Biochemist: The target is an archaeal Roadblock/LAMTOR2 domain-containing protein: MPEDLAMIKKILEKIGLSVPSIKHCLLMDRTGLLIASYTKYIFKEIDIDATGAIIGAVFQAAEEEASTLQYNELEIQINEYDDGFRFAVSCGDAGVLSVITEKDVQIGLVRASMKKYAPYLTKLLKKIFNTSNAKAMDDLKDLFSSDFESFL

The starting minibinder is: SVDDAADIAITALGIAMSLARGNPSLFRALEEAKDKVKELLKNGASDEEIREAIKEAGRVIKKVIDELRQ

Here is the predicted structure of the unmutated complex.
């Protein structure tokens, strides 16, 4: 459990460092609840949890839109703003990966980095949540055992 | 490092919040613990303050899990 949670953060860090213009990487569950994040630099303070909730809702709507248009799966959602971009891709049934960037960004590099790493996040989320809730609860309790406290 | 342990605790709190979504009071307790750890990191709190917040997060998670199982 601790290794898997640490790996989530390390993967988000790898994404963030892969492209200079990335500001935030977010991993959410399918309801938009933030599971983990990585922030490279704080230029303007944002409410990262509220941002995750909105991104999750918008991504779900975009997935439903694809069906309405009779397209297959949504591969990536890209929102262009005056001063930046926001990207989102599926991490399977358990999650959504999102990246927030400066406006001066190579969009193709961000897309490539997200497609490279999203499968690893998908696998980790499946491992954490794909068993029963009882196992996830046991693993969370065991995480804060005397072994973890000695790590502190 | 303390920062690494804080990151793990924040992620664990997020997972616990996902599991506790159907119980607003348990969800709020986890959210408060998560916000405390995040705020201490943001403000450059001492290692001792961050460790104490992580230990409190663990206590909150254990209590929430016990209550979810009832």
């Amino acid at each position: 459990m601790p290794e898997d949670l640490a790996m989530i953060k390390k993967i988000l860090e790898k994404i963030g460092l892969s492209v200079p213009s990335i500001k935030h990487c977010l991993l959410m569950d399918r309801t938009g609840l933030l599971i983990a994040s990585y922030t490279k630099y704080i230029f303007k303070e944002i409410d990262i949890d509220a941002t995750g909730a909105i991104i999750g809702a918008v991504f779900q709507a975009a997935e439903e839109e694809a069906s309405t248009l009779q397209y297959n799966e949504l591969e990536i959602q890209i929102n262009e703003y005056d001063d930046g971009f926001r990207f989102a891709v599926s991490c399977g049934d358990a999650g959504v990966l999102s990246v927030i960037t400066e406006k001066d960004v190579q969009i193709g590099l961000v897309r490539a980095s997200m497609k490279k790493y999203a499968p690893y996040l998908t696998k980790l989320l499946k491992k954490i949540f794909n068993t029963s809730n009882a196992k996830a609860m046991d693993d969370l309790k065991d995480l804060f055992s005397s072994d973890f406290e000695s790590f502190l | 490092s303390v920062d690494d342990a804080a990151d793990i605790a924040i992620t664990a709190l997020g997972i616990a919040m996902s599991l506790a979504r159907g119980n607003p009071s348990l969800f709020r307790a986890l959210e408060e613990a998560k916000d405390k750890v995040k705020e201490l990191l943001k403000n450059g709190a001492s290692d001792e303050e961050i460790r104490e917040a992580i230990k409190e997060a663990g206590r909150v998670i254990k209590k929430v899990i016990d209550e979810l199982r009832q």

Structural biologist: Every structure and effect here comes from computational prediction, with no laboratory measurement behind it.

Biochemist: What does K62->L/R69->Q do to the binder?

Structural biologist: It is predicted to be tolerated, and the starting design remains the incumbent. On helix 3, L62 still touches target F144 but loses a backbone hydrogen bond. Q69 trades a salt bridge with target D138 and a like-charge encounter with K141 for hydrogen bonds to both, perhaps an even exchange.

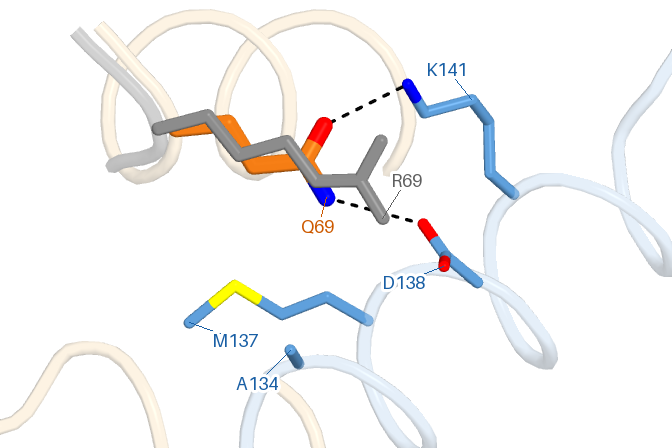
R69->Q near target D138 and K141, with the old side chain gray, the new one orange and target residues blue. Here and below, any dashes link polar atoms that lie close in one sampled model; only those that persist from model to model count as bonds in the text.

Biochemist: And A16->Y/R21->V?

Structural biologist: Predicted affinity is lower, with no reliable pose. On helix 1, A16 only grazes target L140, so tyrosine may not fit, while valine cannot reproduce loop residue R21's hydrogen bond to target T31.

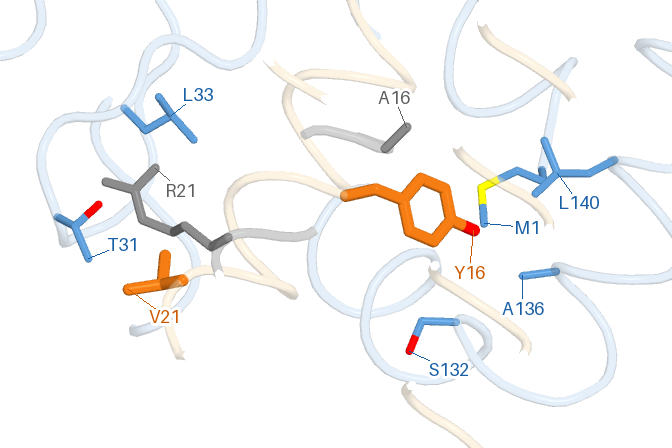
A16->Y/R21->V near target T31 and L140.

Biochemist: What about G58->L/I65->V on helix 3?

Structural biologist: The ranking hardly moves, so neither is kept. L58 adds packing against target F144 and F148, and V65 retains target M137 and K141. Binder K62 loses its hold on F144, possibly cancelling the gain.

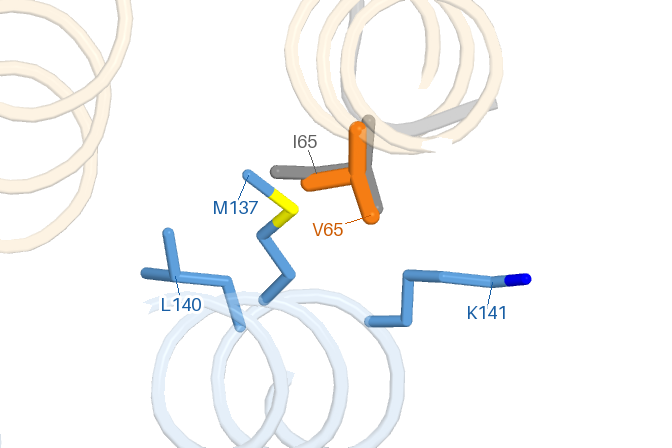
I65->V beside target M137 and K141.

Biochemist: How does S18->D/I65->L fare?

Structural biologist: It is predicted to be severely damaging, and its placement is uncertain. S18, on helix 1, hydrogen-bonds to target D29, so aspartate would bring two negative charges together. That seems likelier to hurt than the conservative leucine, though neither is isolated.

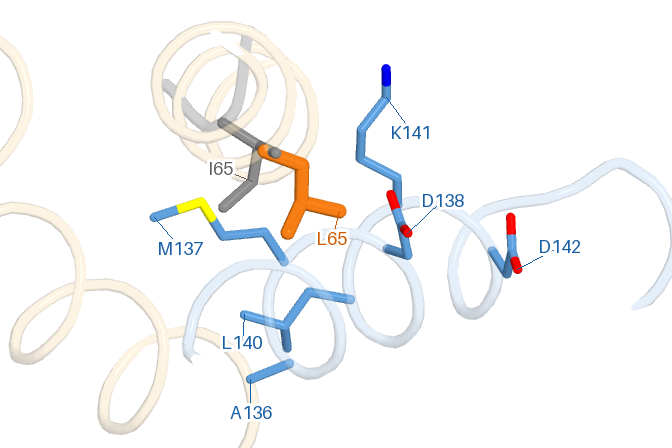
I65->L near target M137 and K141, overlaid on the earlier pose.

Biochemist: And T11->L/G58->L?

Structural biologist: This variant ranks lower and has no dependable pose. T11, on helix 1, rests against target L5. Since L58 was accommodated alongside V65, leucine's shape at position 11 is the stronger suspect.

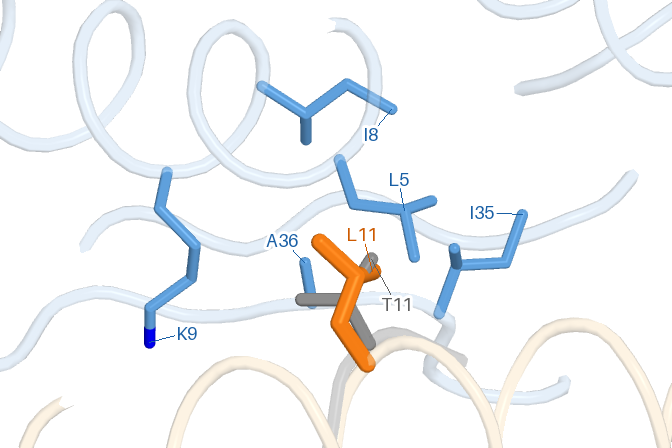
T11->L near target L5 and A36.

Biochemist: What happens with L19->A alone?

Structural biologist: It is expected to be a weaker binder, with no convincing pose. L19, on helix 1, packs against target F129 and N133, and alanine is probably too short to fill that space.

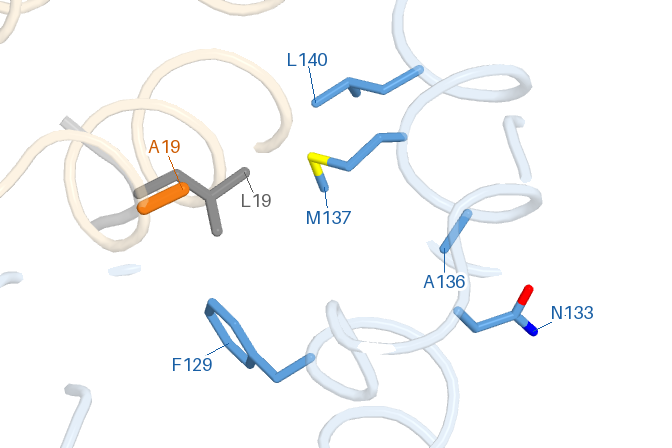
L19->A beside target F129 and N133.

Biochemist: What about S1->E/R21->T?

Structural biologist: Predicted affinity is far lower, and the pose is unresolved. Binder S1 scarcely reaches target F151, whereas R21 packs and hydrogen-bonds against target T31. Both variants lacking this arginine suffer, suggesting it matters, although each carries another mutation.

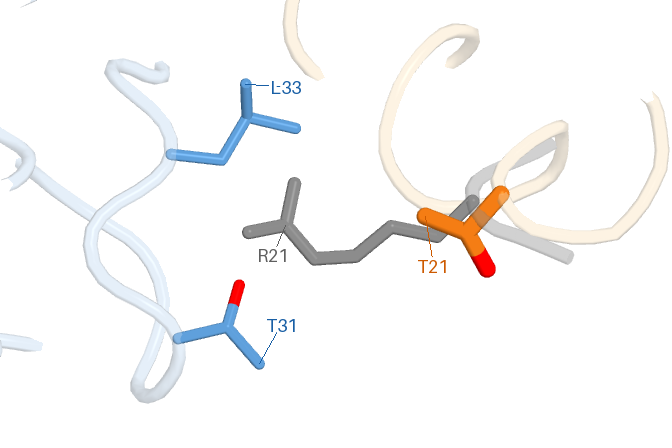
R21->T near target T31 and L33, overlaid on the earlier pose.

Biochemist: And L19->W/K42->F?

Structural biologist: The pair is predicted to be tolerated, leaving the incumbent in place. W19 keeps target F129 and reaches A136, M137 and L140, so this hydrophobic patch apparently has room. On helix 2, F42 merely packs against target E45, where lysine formed a salt bridge.

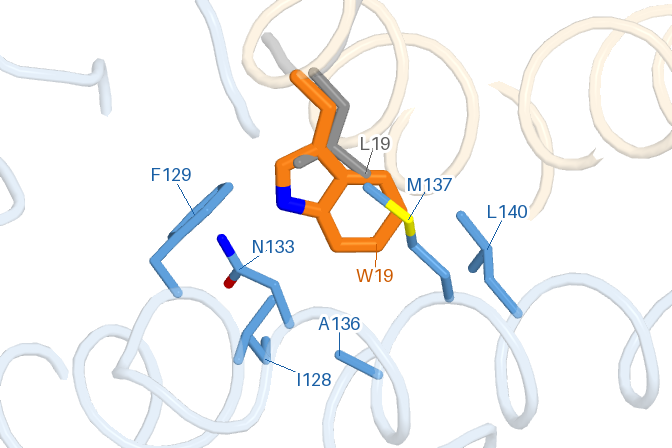
L19->W among target F129, A136, M137 and L140.

Biochemist: How about G14->N/R69->Q?

Structural biologist: It ranks higher and becomes the incumbent. G14, on helix 1, hardly touches the target, but asparagine packs against target L34 and I35 and hydrogen-bonds to their backbone. Q69 repeats its bonds to target D138 and K141, which brought no net gain before, so N14 probably drives the improvement.

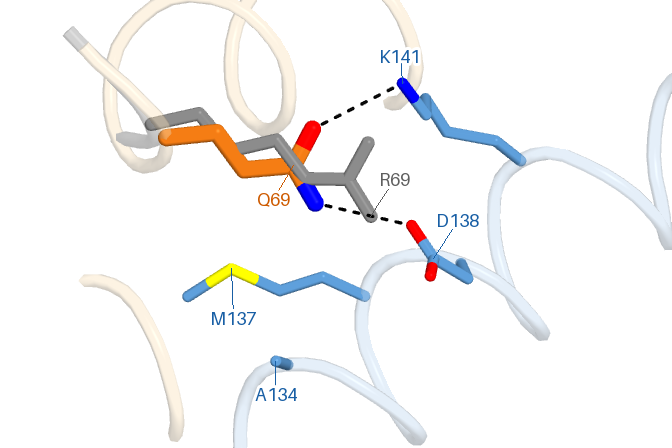
R69->Q beside target D138 and K141.

Biochemist: What does L19->F/K42->H do?

Structural biologist: Predicted affinity is essentially unchanged, and the incumbent stays. F19 adds target L140 to leucine's contacts, while H42 replaces the salt bridge to target E45 with a hydrogen bond. Binder I15 and S18 lose some packing, perhaps offsetting the larger ring.

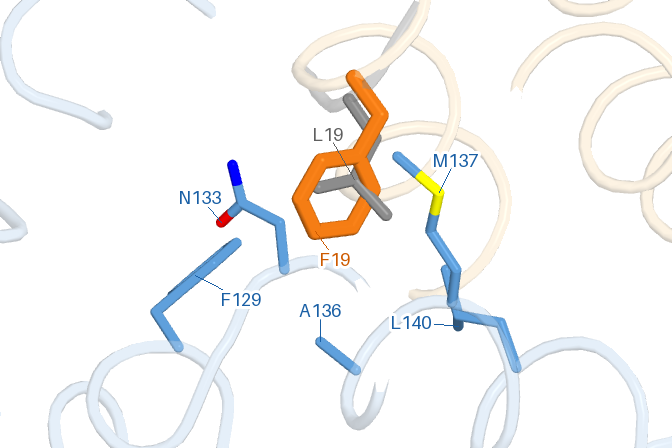
L19->F among target F129, M137 and L140.

Biochemist: And S18->Y by itself?

Structural biologist: It is predicted to be damaging. Tyrosine touches target D29 and F129 but loses serine's hydrogen bond to D29. Binder L19 and R21 also lose contacts, suggesting that the ring crowds this site.

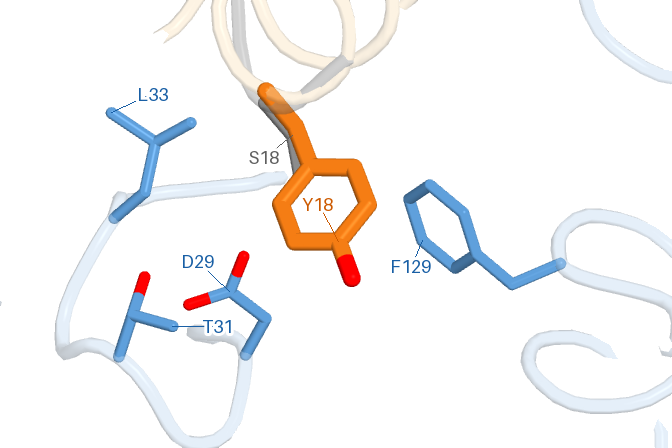
S18->Y beside target D29 and F129.

Biochemist: What about T11->I/K38->M?

Structural biologist: It is expected to be a much stronger binder and takes over as incumbent. I11 keeps target L5 and adds A36, while M38, on helix 2, gives up a salt bridge with target D49. Isoleucine is thus the likelier contributor: it branches near the backbone like threonine, unlike leucine, but is fully hydrophobic.

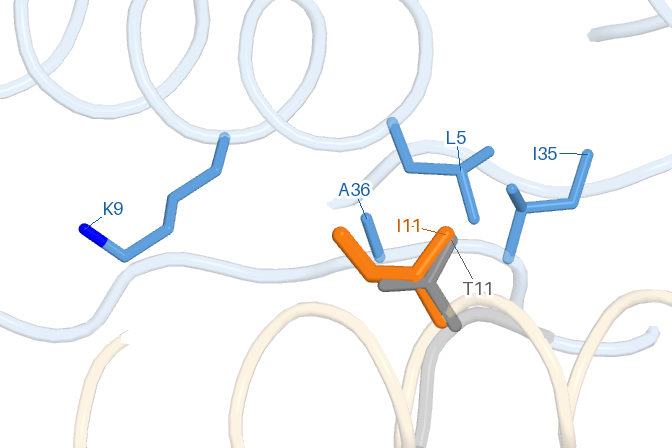
T11->I near target L5 and A36.

Biochemist: How does N14->V/K55->M fare?

Structural biologist: It ranks lower. V14 packs against target L33, L34 and I35, but its side chain cannot hydrogen-bond to the I35 backbone. M55, on helix 3, keeps target L152 and adds E149. The missing polar bond plausibly outweighs the extra packing.

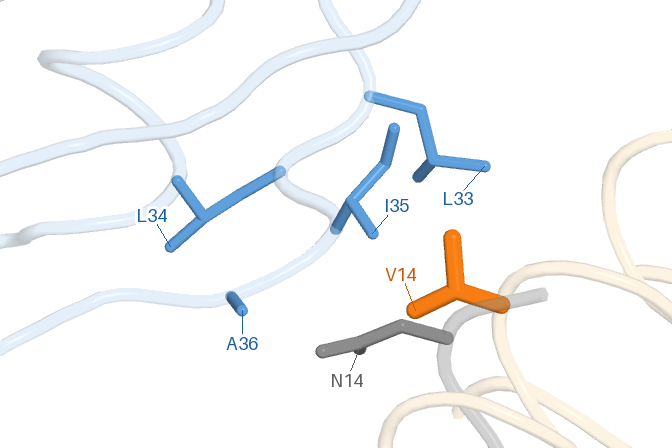
N14->V against target L33, L34 and I35.

Biochemist: And M38->R?

Structural biologist: This is predicted to be advantageous, giving a new incumbent. Methionine has no lasting target contact, whereas arginine restores the salt bridge with target D49. As the only mutation, it argues for positive charge here.

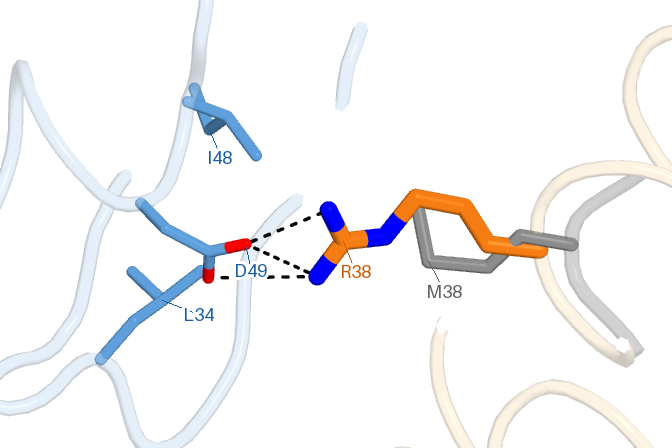
M38->R near target D49.

Biochemist: What does S18->Y do in this background?

Structural biologist: Predicted affinity is again lower. The hydrogen bond to target D29 disappears, and binder R21 loses both its salt bridge to D29 and its packing on target T31. A small hydroxyl side chain seems to suit this spot.

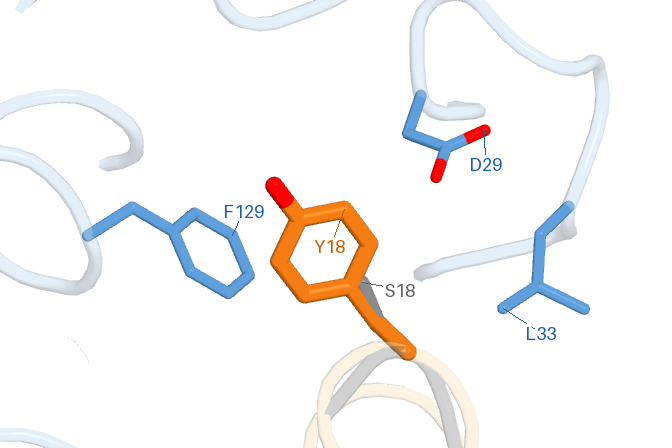
S18->Y near target D29, L33 and F129.

Biochemist: What about I8->Q/K42->M?

Structural biologist: It ranks far lower. On helix 1, I8 packs against target L5, A6 and F151, while polar glutamine only brushes that area. M42 forfeits the salt bridge with target E45, but earlier variants tolerated that loss, which points to position 8.

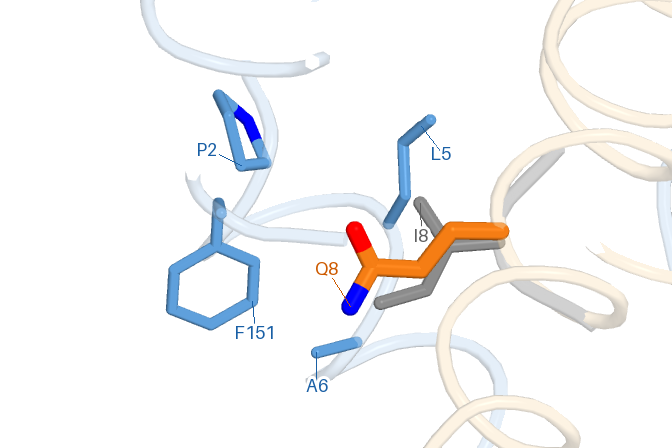
I8->Q near target L5, A6 and F151.

Biochemist: And K34->R/I65->T?

Structural biologist: Predicted affinity is higher, so this becomes the incumbent. R34, on helix 2, preserves the salt bridge with target D49. T65 keeps target M137 and K141 and adds D138, a partly charged setting that may suit threonine. Binder D66 loses a salt bridge, though, and the contacts don't reveal which mutation helps.

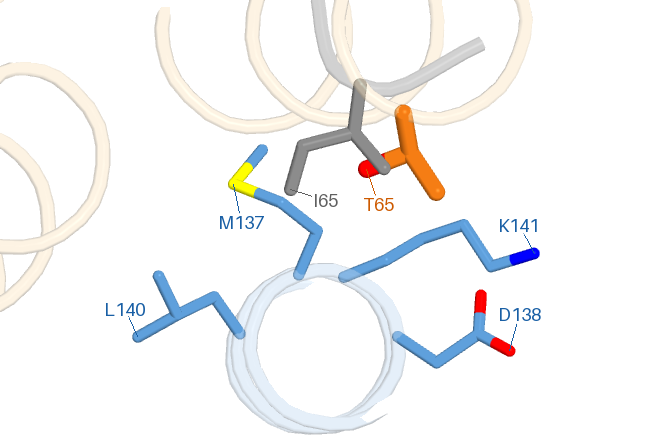
I65->T beside target M137, D138 and K141.

Biochemist: What happens with Q69->R?

Structural biologist: The reversal is predicted to be tolerated, with no gain, so glutamine stays. Arginine turns the hydrogen bond with target D138 into a salt bridge but approaches positive target K141, and the effects may cancel.

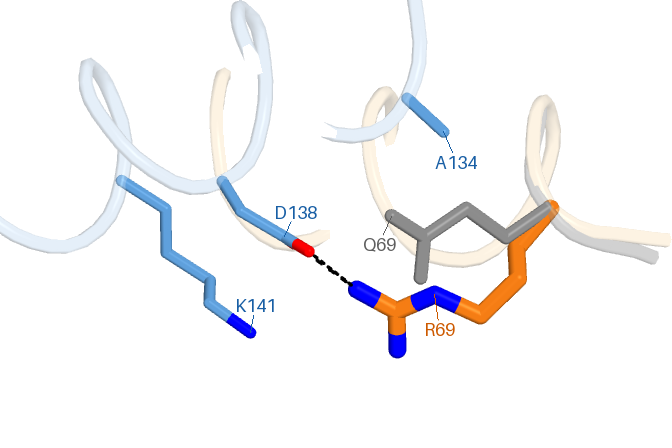
Q69->R near target D138 and K141.

Biochemist: How about L19->E/I54->V?

Structural biologist: It is expected to be a weaker binder, and the pose shifts. E19 hydrogen-bonds to target N133 but loses A136 and M137, placing charge in a largely hydrophobic patch. On helix 3, the shorter V54 keeps target F144 but loses F148. Either could contribute.

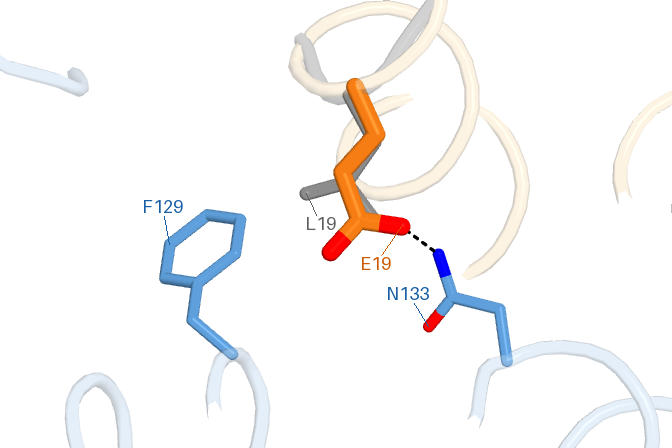
L19->E near target F129 and N133, with the old binder overlaid on the new pose.

Biochemist: Which design comes out best overall?

Structural biologist: The incumbent carrying T11->I/G14->N/K34->R/K38->R/I65->T/R69->Q, which ranks far above the start and has a confidently predicted interface: SVDDAADIAIIALNIAMSLARGNPSLFRALEEARDKVRELLKNGASDEEIREAIKEAGRVIKKVTDELQQ

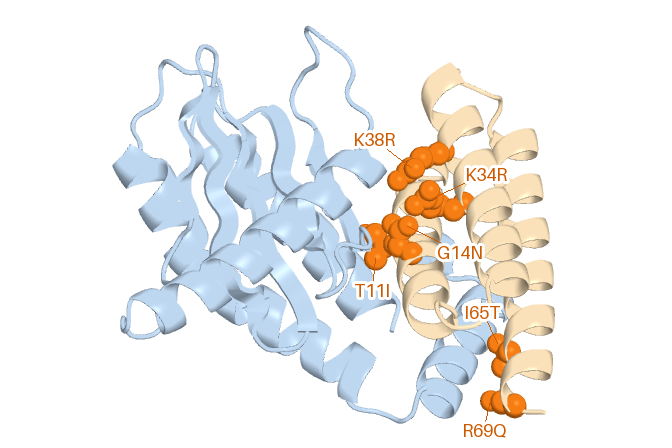
The final complex, with the target pale blue, the binder pale orange and side chains that differ from the start as orange spheres.

Biochemist: So what does this target want from a binder?

Structural biologist: The predictions favor a hydrophobic face on helix 1: I8 and I11 against target L5, and leucine or an aromatic residue at 19 against target F129 and M137. Binder I15, I54 and I61 add packing around target L140, F144 and F148, though their individual contributions are untested.

Around that face, they favor well-placed polar groups: N14 for the backbone of target I35, small S18 and long R21 for target D29 and T31, and positive residues at 34 and 38 for target D49. Binder positions 42, 65 and 69 look more permissive.

They disfavor shrinking or charging position 19, bulk or negative charge at 18, glutamine at 8, leucine at 11, valine at 14 and replacing R21. Apart from L19->A and S18->Y, those warnings are inferences from paired mutations.